Side-chain preferences of a minibinder against a YlxM family protein

The surface this binder covered, on a YlxM family DNA-binding protein from Bacillota, was mostly helical, with leucines and aromatic side chains lying among charged residues and short loops. All structures here were computed, and every statement about binding is a prediction from a modelled interface, with nothing measured.

Target sequence: MGKFERMALLSDFYGDLLTERQQEVIRFYYEQDLSLGEIAEHLNITRQAVHDILKRAERALEHYEEKLRLLDSFLKEKGASDPQEGR

Starting minibinder, 93 residues: MSELEENIREGEEIFEEFLKRGKIDKEAYEKALEILRAEEPDREILEELLEALLEQMDEEEASLAAGVVLSRAKGKGFKKFLEEAKDYLEKNQ

Modelled complex:
Amino acid sequence: MGKFERMALLSDFYGDLLTERQQEVIRFYYEQDLSLGEIAEHLNITRQAVHDILKRAERALEHYEEKLRLLDSFLKEKGASDPQEGR
Amino acid sequence: MSELEENIREGEEIFEEFLKRGKIDKEAYEKALEILRAEEPDREILEELLEALLEQMDEEEASLAAGVVLSRAKGKGFKKFLEEAKDYLEKNQ
């Protein structure tokens, strides 16, 4: 699984634990495929600020996965069967 | 009673059972109830709860408990996580 897909899934599991700004940047970058420059323009902040926010958000998502392993558990079920949310 | 209301009560029972078994303290239990009952999650309370679960419970139990409250907060997969937690509690008495 590539980093892009991994971060999107981690955000689906743990996104509510991120600050509102972190969630916004993660969604722009990983879900909407905006560049750091495009995000910076959209939010009226510097490109470096976007990069710093993104990296902090990524570290937070990985921290929770390291401790809770919800994505890992989901992937083990997907490998055994076709997963469906809400069934 | 709606399915969501029923599922919320089921989540409350799961956390009550964890409390009875000594897996979490009363403060963590009360935070879990607050998250389960809220239409919008309070991020700080949710974060505090998850840190308490990680500190107080073993890895498997913390993952199950966290799955229940996180799925409720995001509004997706809640029933599935409830079933997994109930299954665990029934098998590990």

The first candidate had valine in place of Leu50, which sat in binder helix 3 against target Leu17. The modelled interaction got much stronger, and this became the working design. Valine touched both Leu17 and Tyr64 of the target, and binder Glu51 gained a hydrogen bond to Tyr64, although binder Arg43 and Lys74 gave up contacts. The shorter side chain may have let the helix settle closer.

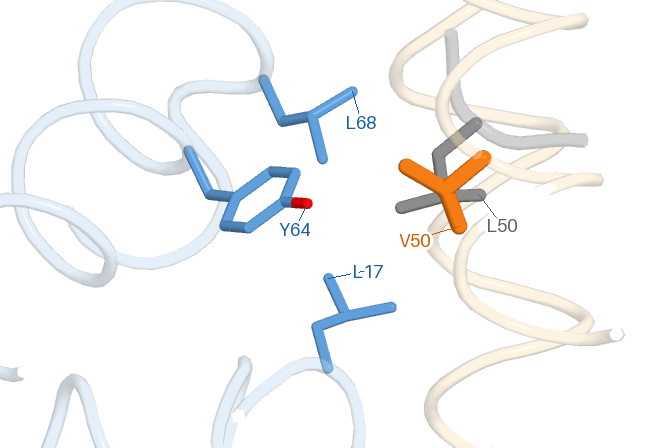
Valine (orange) in place of Leu50 (gray), with target Leu17, Tyr64 and Leu68 in blue. Here and below, any dashes link polar atoms that lie close in one sampled model; the description keeps to bonds found in a majority of the models.

Next came tryptophan in place of binder Leu70, a helix 4 residue resting on target Tyr14 and Leu17. This was expected to reduce affinity sharply. No reliable binding arrangement emerged, perhaps because the indole was too large for the space.

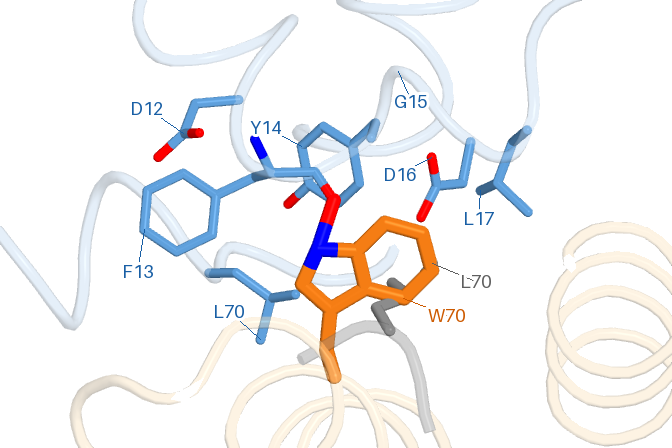
Tryptophan in place of binder Leu70, beside target residues Asp12 through Leu17.

Leucine in place of Lys31 altered a helix 2 position with no lasting target contact. The modelled interaction got much weaker. Leucine made no steady contact either, so the interface did not explain the result.

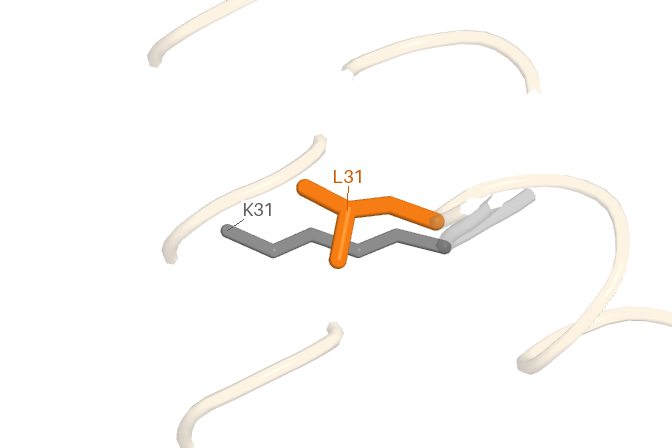
Leucine in place of Lys31, with no target residue near enough to draw.

Phenylalanine in place of binder Leu70 again replaced the side chain lying against target Tyr14 and Leu17. Predicted affinity fell steeply, and the binder could not be placed with confidence. Taken with tryptophan, this suggested that the patch accommodated a branched aliphatic group better than a rigid ring.

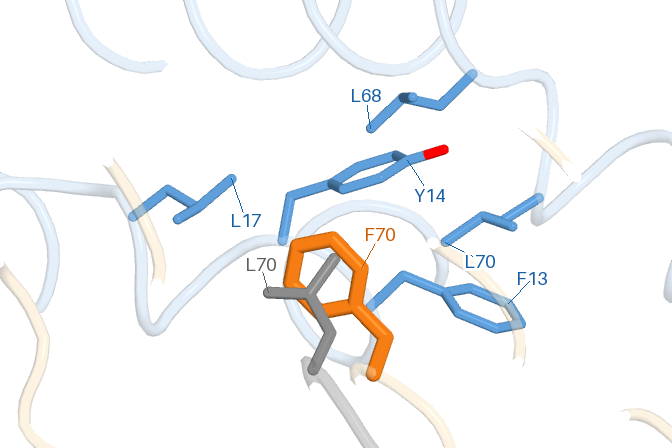
Phenylalanine in place of binder Leu70, near target Phe13, Tyr14 and Leu17.

Lysine in place of Arg43 changed a helix 3 residue that lay along target loop residues Leu18 and Thr19. The modelled interaction weakened. Lysine hydrogen-bonded to target Gln23 instead, and binder Leu46 lost contact with target Asp16. Positive charge alone apparently could not substitute for arginine's reach and flat guanidinium group.

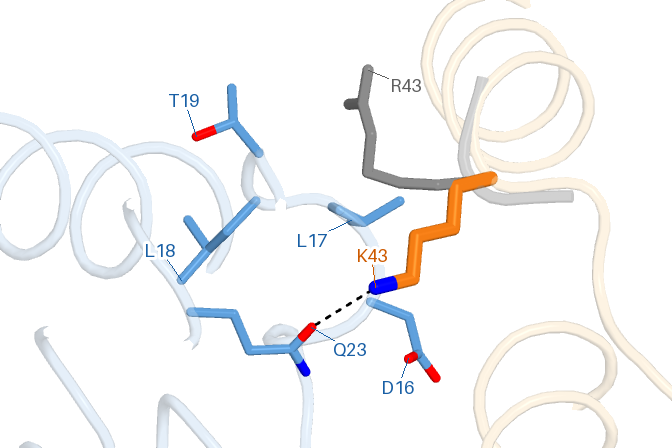
Lysine in place of Arg43, with target Leu18, Thr19 and Gln23.

Another candidate carried tyrosine in place of Leu54, where helix 3 met target Lys67 and Leu68. A large loss of affinity was predicted. The complex had no dependable geometry, possibly because the long aromatic side chain crowded this part of the interface.

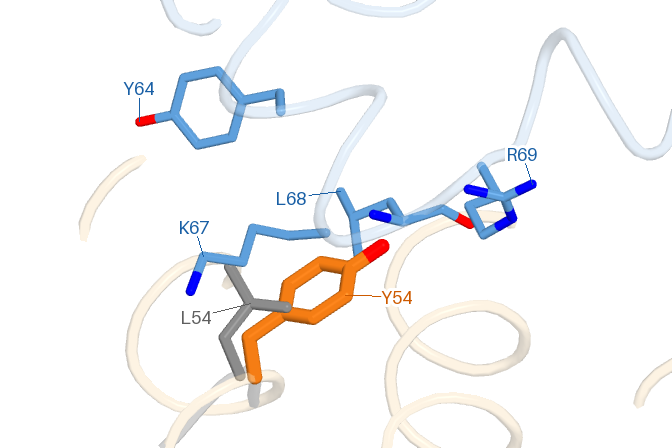
Tyrosine in place of Leu54, overlaid on the earlier design's pose near target Tyr64, Lys67 and Leu68.

Tyrosine in place of Gly67 added a side chain where helix 4 only grazed target Leu70. The modelled interaction became far weaker. Yet tyrosine touched target Leu68 and Leu70 and hydrogen-bonded to the backbone of Leu68 and Arg69, while binder Lys74 gained a bond to the backbone of target Asp12. These added contacts did not account for the loss, though fitting in the ring may have caused strain.

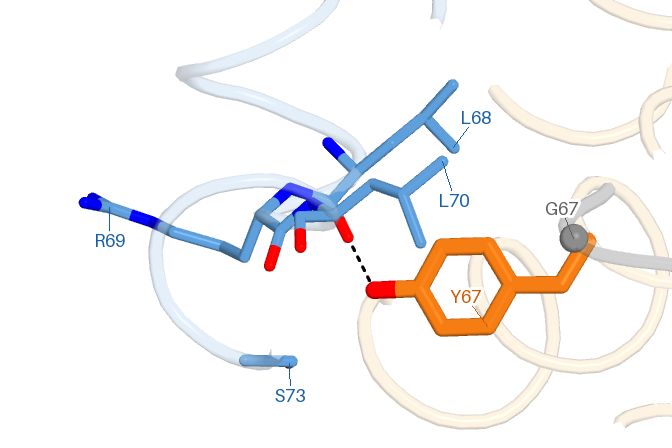
Tyrosine in place of Gly67, beside target Leu68, Arg69 and Leu70.

In helix 5, leucine went in place of Lys80, the salt-bridge partner of target Glu77. The change was expected to reduce affinity greatly. Leucine leaned on target Phe74, the binder shifted, and its Arg43 left target Thr19. The new hydrophobic contact seemed a poor trade for the charge pair.

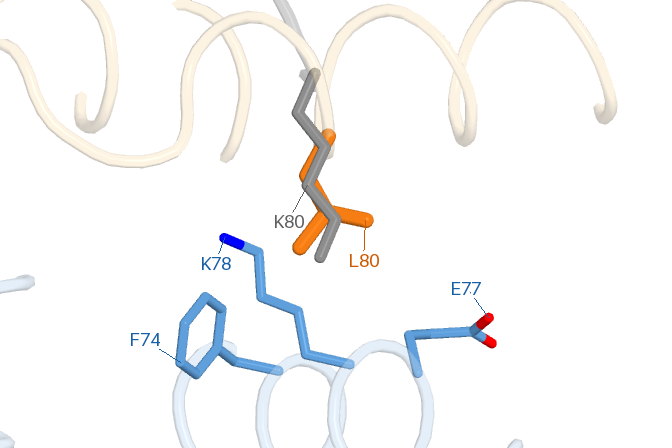
Leucine in place of Lys80, with target Phe74, Glu77 and Lys78.

Tryptophan in place of Glu59 replaced a helix 4 residue in only marginal contact with target Glu66, Lys67 and Arg69. The modelled interaction got weaker. The ring lay against Arg69, but this probably did not make up for removing a negative charge near two basic residues.

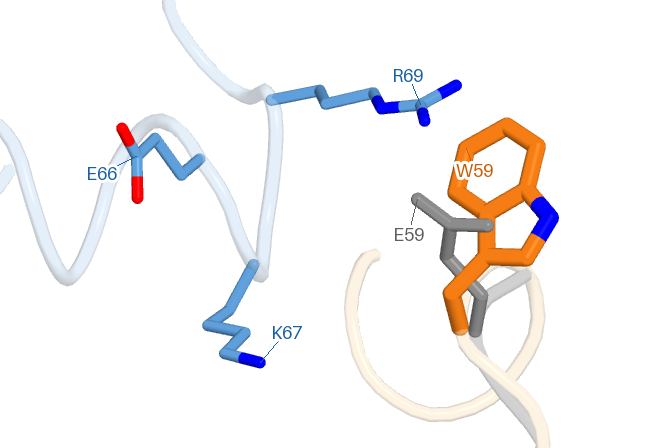
Tryptophan in place of Glu59, near target Glu66, Lys67 and Arg69.

Lysine in place of Glu59 reversed the charge beside those same lightly touched residues. Predicted affinity dropped a long way. Lysine found no stable partner, the binder moved, binder Glu51 lost its bond to target Tyr64, and binder Lys74 no longer rested against target Asp12. Repulsion could explain why a positive residue fared worse than a neutral one.

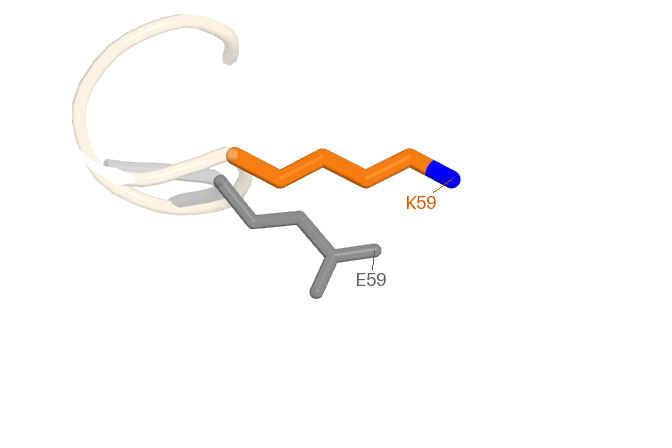
Lysine in place of Glu59, with the old binder overlaid on the new pose and no target residue close enough to draw.

Aspartate in place of Ser63 changed a helix 4 residue that hydrogen-bonded to the backbone of target Leu68. The modelled interaction was much weaker, with no trustworthy placement of the binder. Serine's hydroxyl can donate a hydrogen bond to a backbone carbonyl, whereas a carboxylate cannot and would probably be costly to bury.

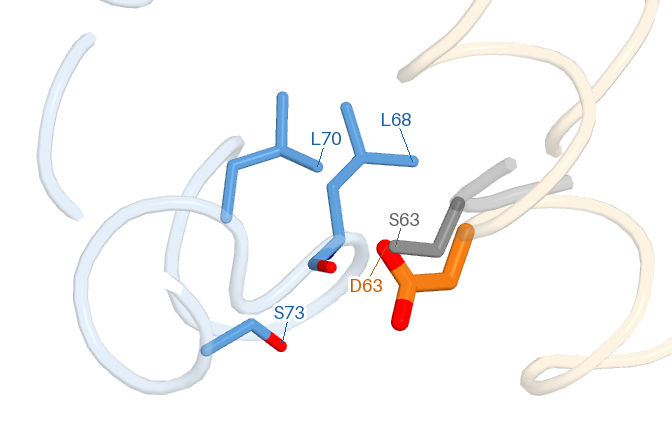
Aspartate in place of Ser63, with target Leu68, Leu70 and Ser73.

Leucine in place of Arg43 removed the charged side chain lying over target Leu18 and Thr19. This was expected to reduce affinity. Leucine touched target Asp16, which binder Leu46 let go; target Tyr64 exchanged binder Val50 for Leu54; and binder Lys74 bonded to the backbone of target Asp12. As with lysine, losing arginine's fit against the loop was a plausible cause.

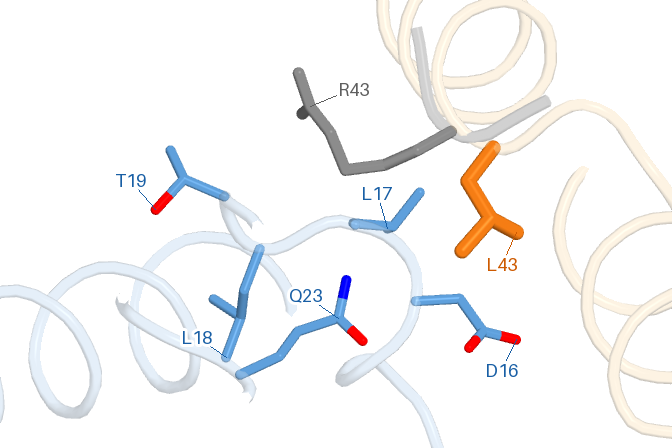
Leucine in place of Arg43, near target Asp16, Leu18 and Thr19.

Leucine in place of Ala73 enlarged a helix 4 residue that just brushed target Asp16 in the working design. Computed affinity went down. Leucine made fuller contact with Asp16, and binder Arg43 reached target Leu17, but covering a carboxylate with hydrocarbon may have cost it favorable contact with water.

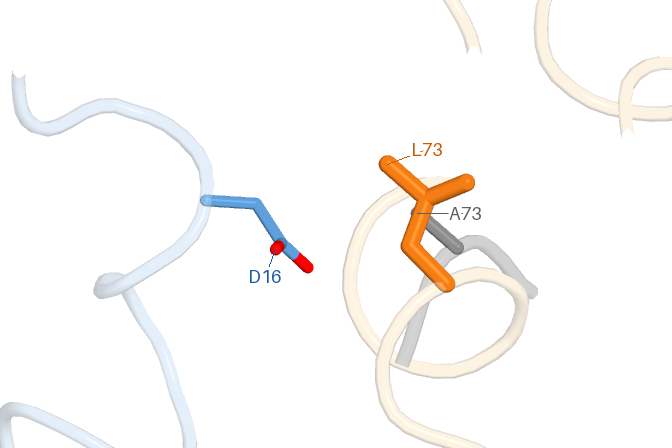
Leucine in place of Ala73, beside target Asp16.

Lysine in place of Leu54 returned to the helix 3 position resting against target Lys67 and Leu68. The modelled interaction weakened greatly. No convincing complex formed, perhaps because lysine brought a positive charge near Lys67 and, like tyrosine, was too long and polar for the spot.

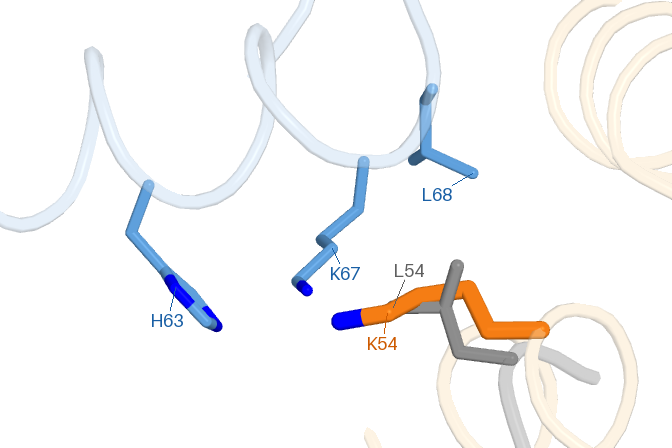
Lysine in place of Leu54, near target His63, Lys67 and Leu68.

Arginine in place of Glu47 reversed a charge in helix 3, where the working design's glutamate scarcely reached target Leu17 and Tyr64. The modelled interaction got stronger, and the change joined Val50 in the working design. Arg47 hydrogen-bonded to the backbone of target Leu17 and Leu18. Binder Arg43 gained bonds to target Gln23 and the Gly15 backbone, as did binder Lys74 to the target Asp12 backbone. A long hydrogen-bond donor likely suited the exposed carbonyls better than an acid did.

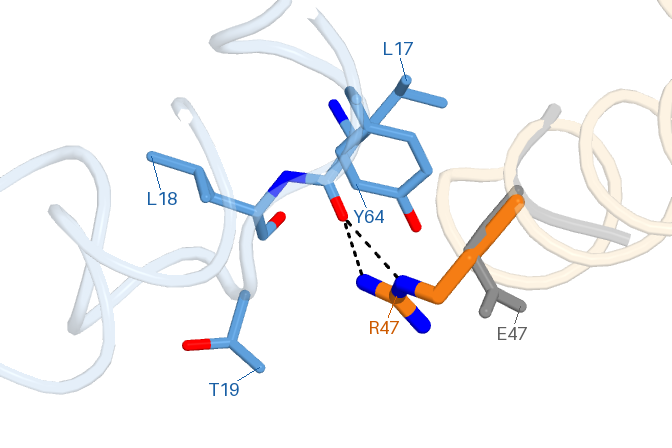
Arginine in place of Glu47, with target Leu17, Leu18, Thr19 and Tyr64.

Isoleucine in place of Leu54 moved the branch point of the side chain touching target Lys67 and Leu68. This was expected to enhance affinity, and it was kept. Isoleucine held both contacts and added target Tyr64, while binder Phe81 came to rest on target Leu70. Unlike tyrosine or lysine, it kept the position compact and nonpolar, and its shape seemed to fit better than leucine's.

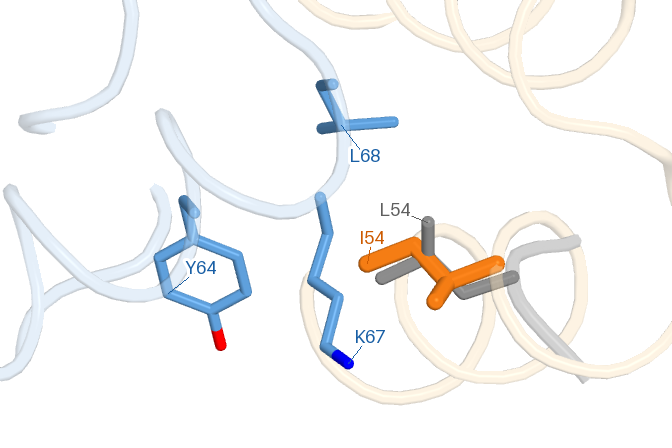
Isoleucine in place of Leu54, beside target Tyr64, Lys67 and Leu68.

The best design overall combined Arg47, Val50 and Ile54. Its interface was predicted with confidence, and its modelled interaction was far stronger than that of the starting minibinder.

Final sequence: MSELEENIREGEEIFEEFLKRGKIDKEAYEKALEILRAEEPDREILRELVEALIEQMDEEEASLAAGVVLSRAKGKGFKKFLEEAKDYLEKNQ

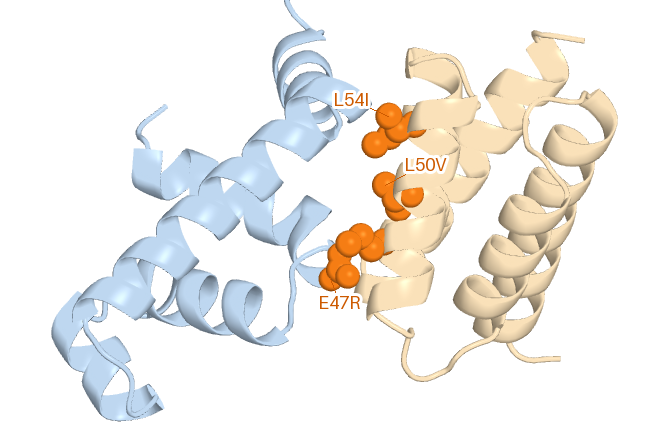
The whole final complex, with the target in pale blue, the binder in pale orange, and binder Arg47, Val50 and Ile54 as orange spheres.

The predictions favored branched aliphatic side chains over the target's hydrophobic patch of Tyr14, Leu17, Tyr64 and Leu68: valine at binder position 50, isoleucine at 54 and leucine at 70. Binder Leu46 and Ala66 also lay there but were never varied. Around the patch, they favored arginines at binder positions 43 and 47 to bond with the target backbone near Leu18, serine at 63 for the backbone of target Leu68, glutamate at 59 opposite target Arg69, and lysine at 80 opposite target Glu77. They argued against aromatic rings at binder positions 54, 59, 67 and 70, lysine at 43, 54 or 59, aspartate at 63, and leucine at 43, 73 or 80, as well as at 31, away from the interface.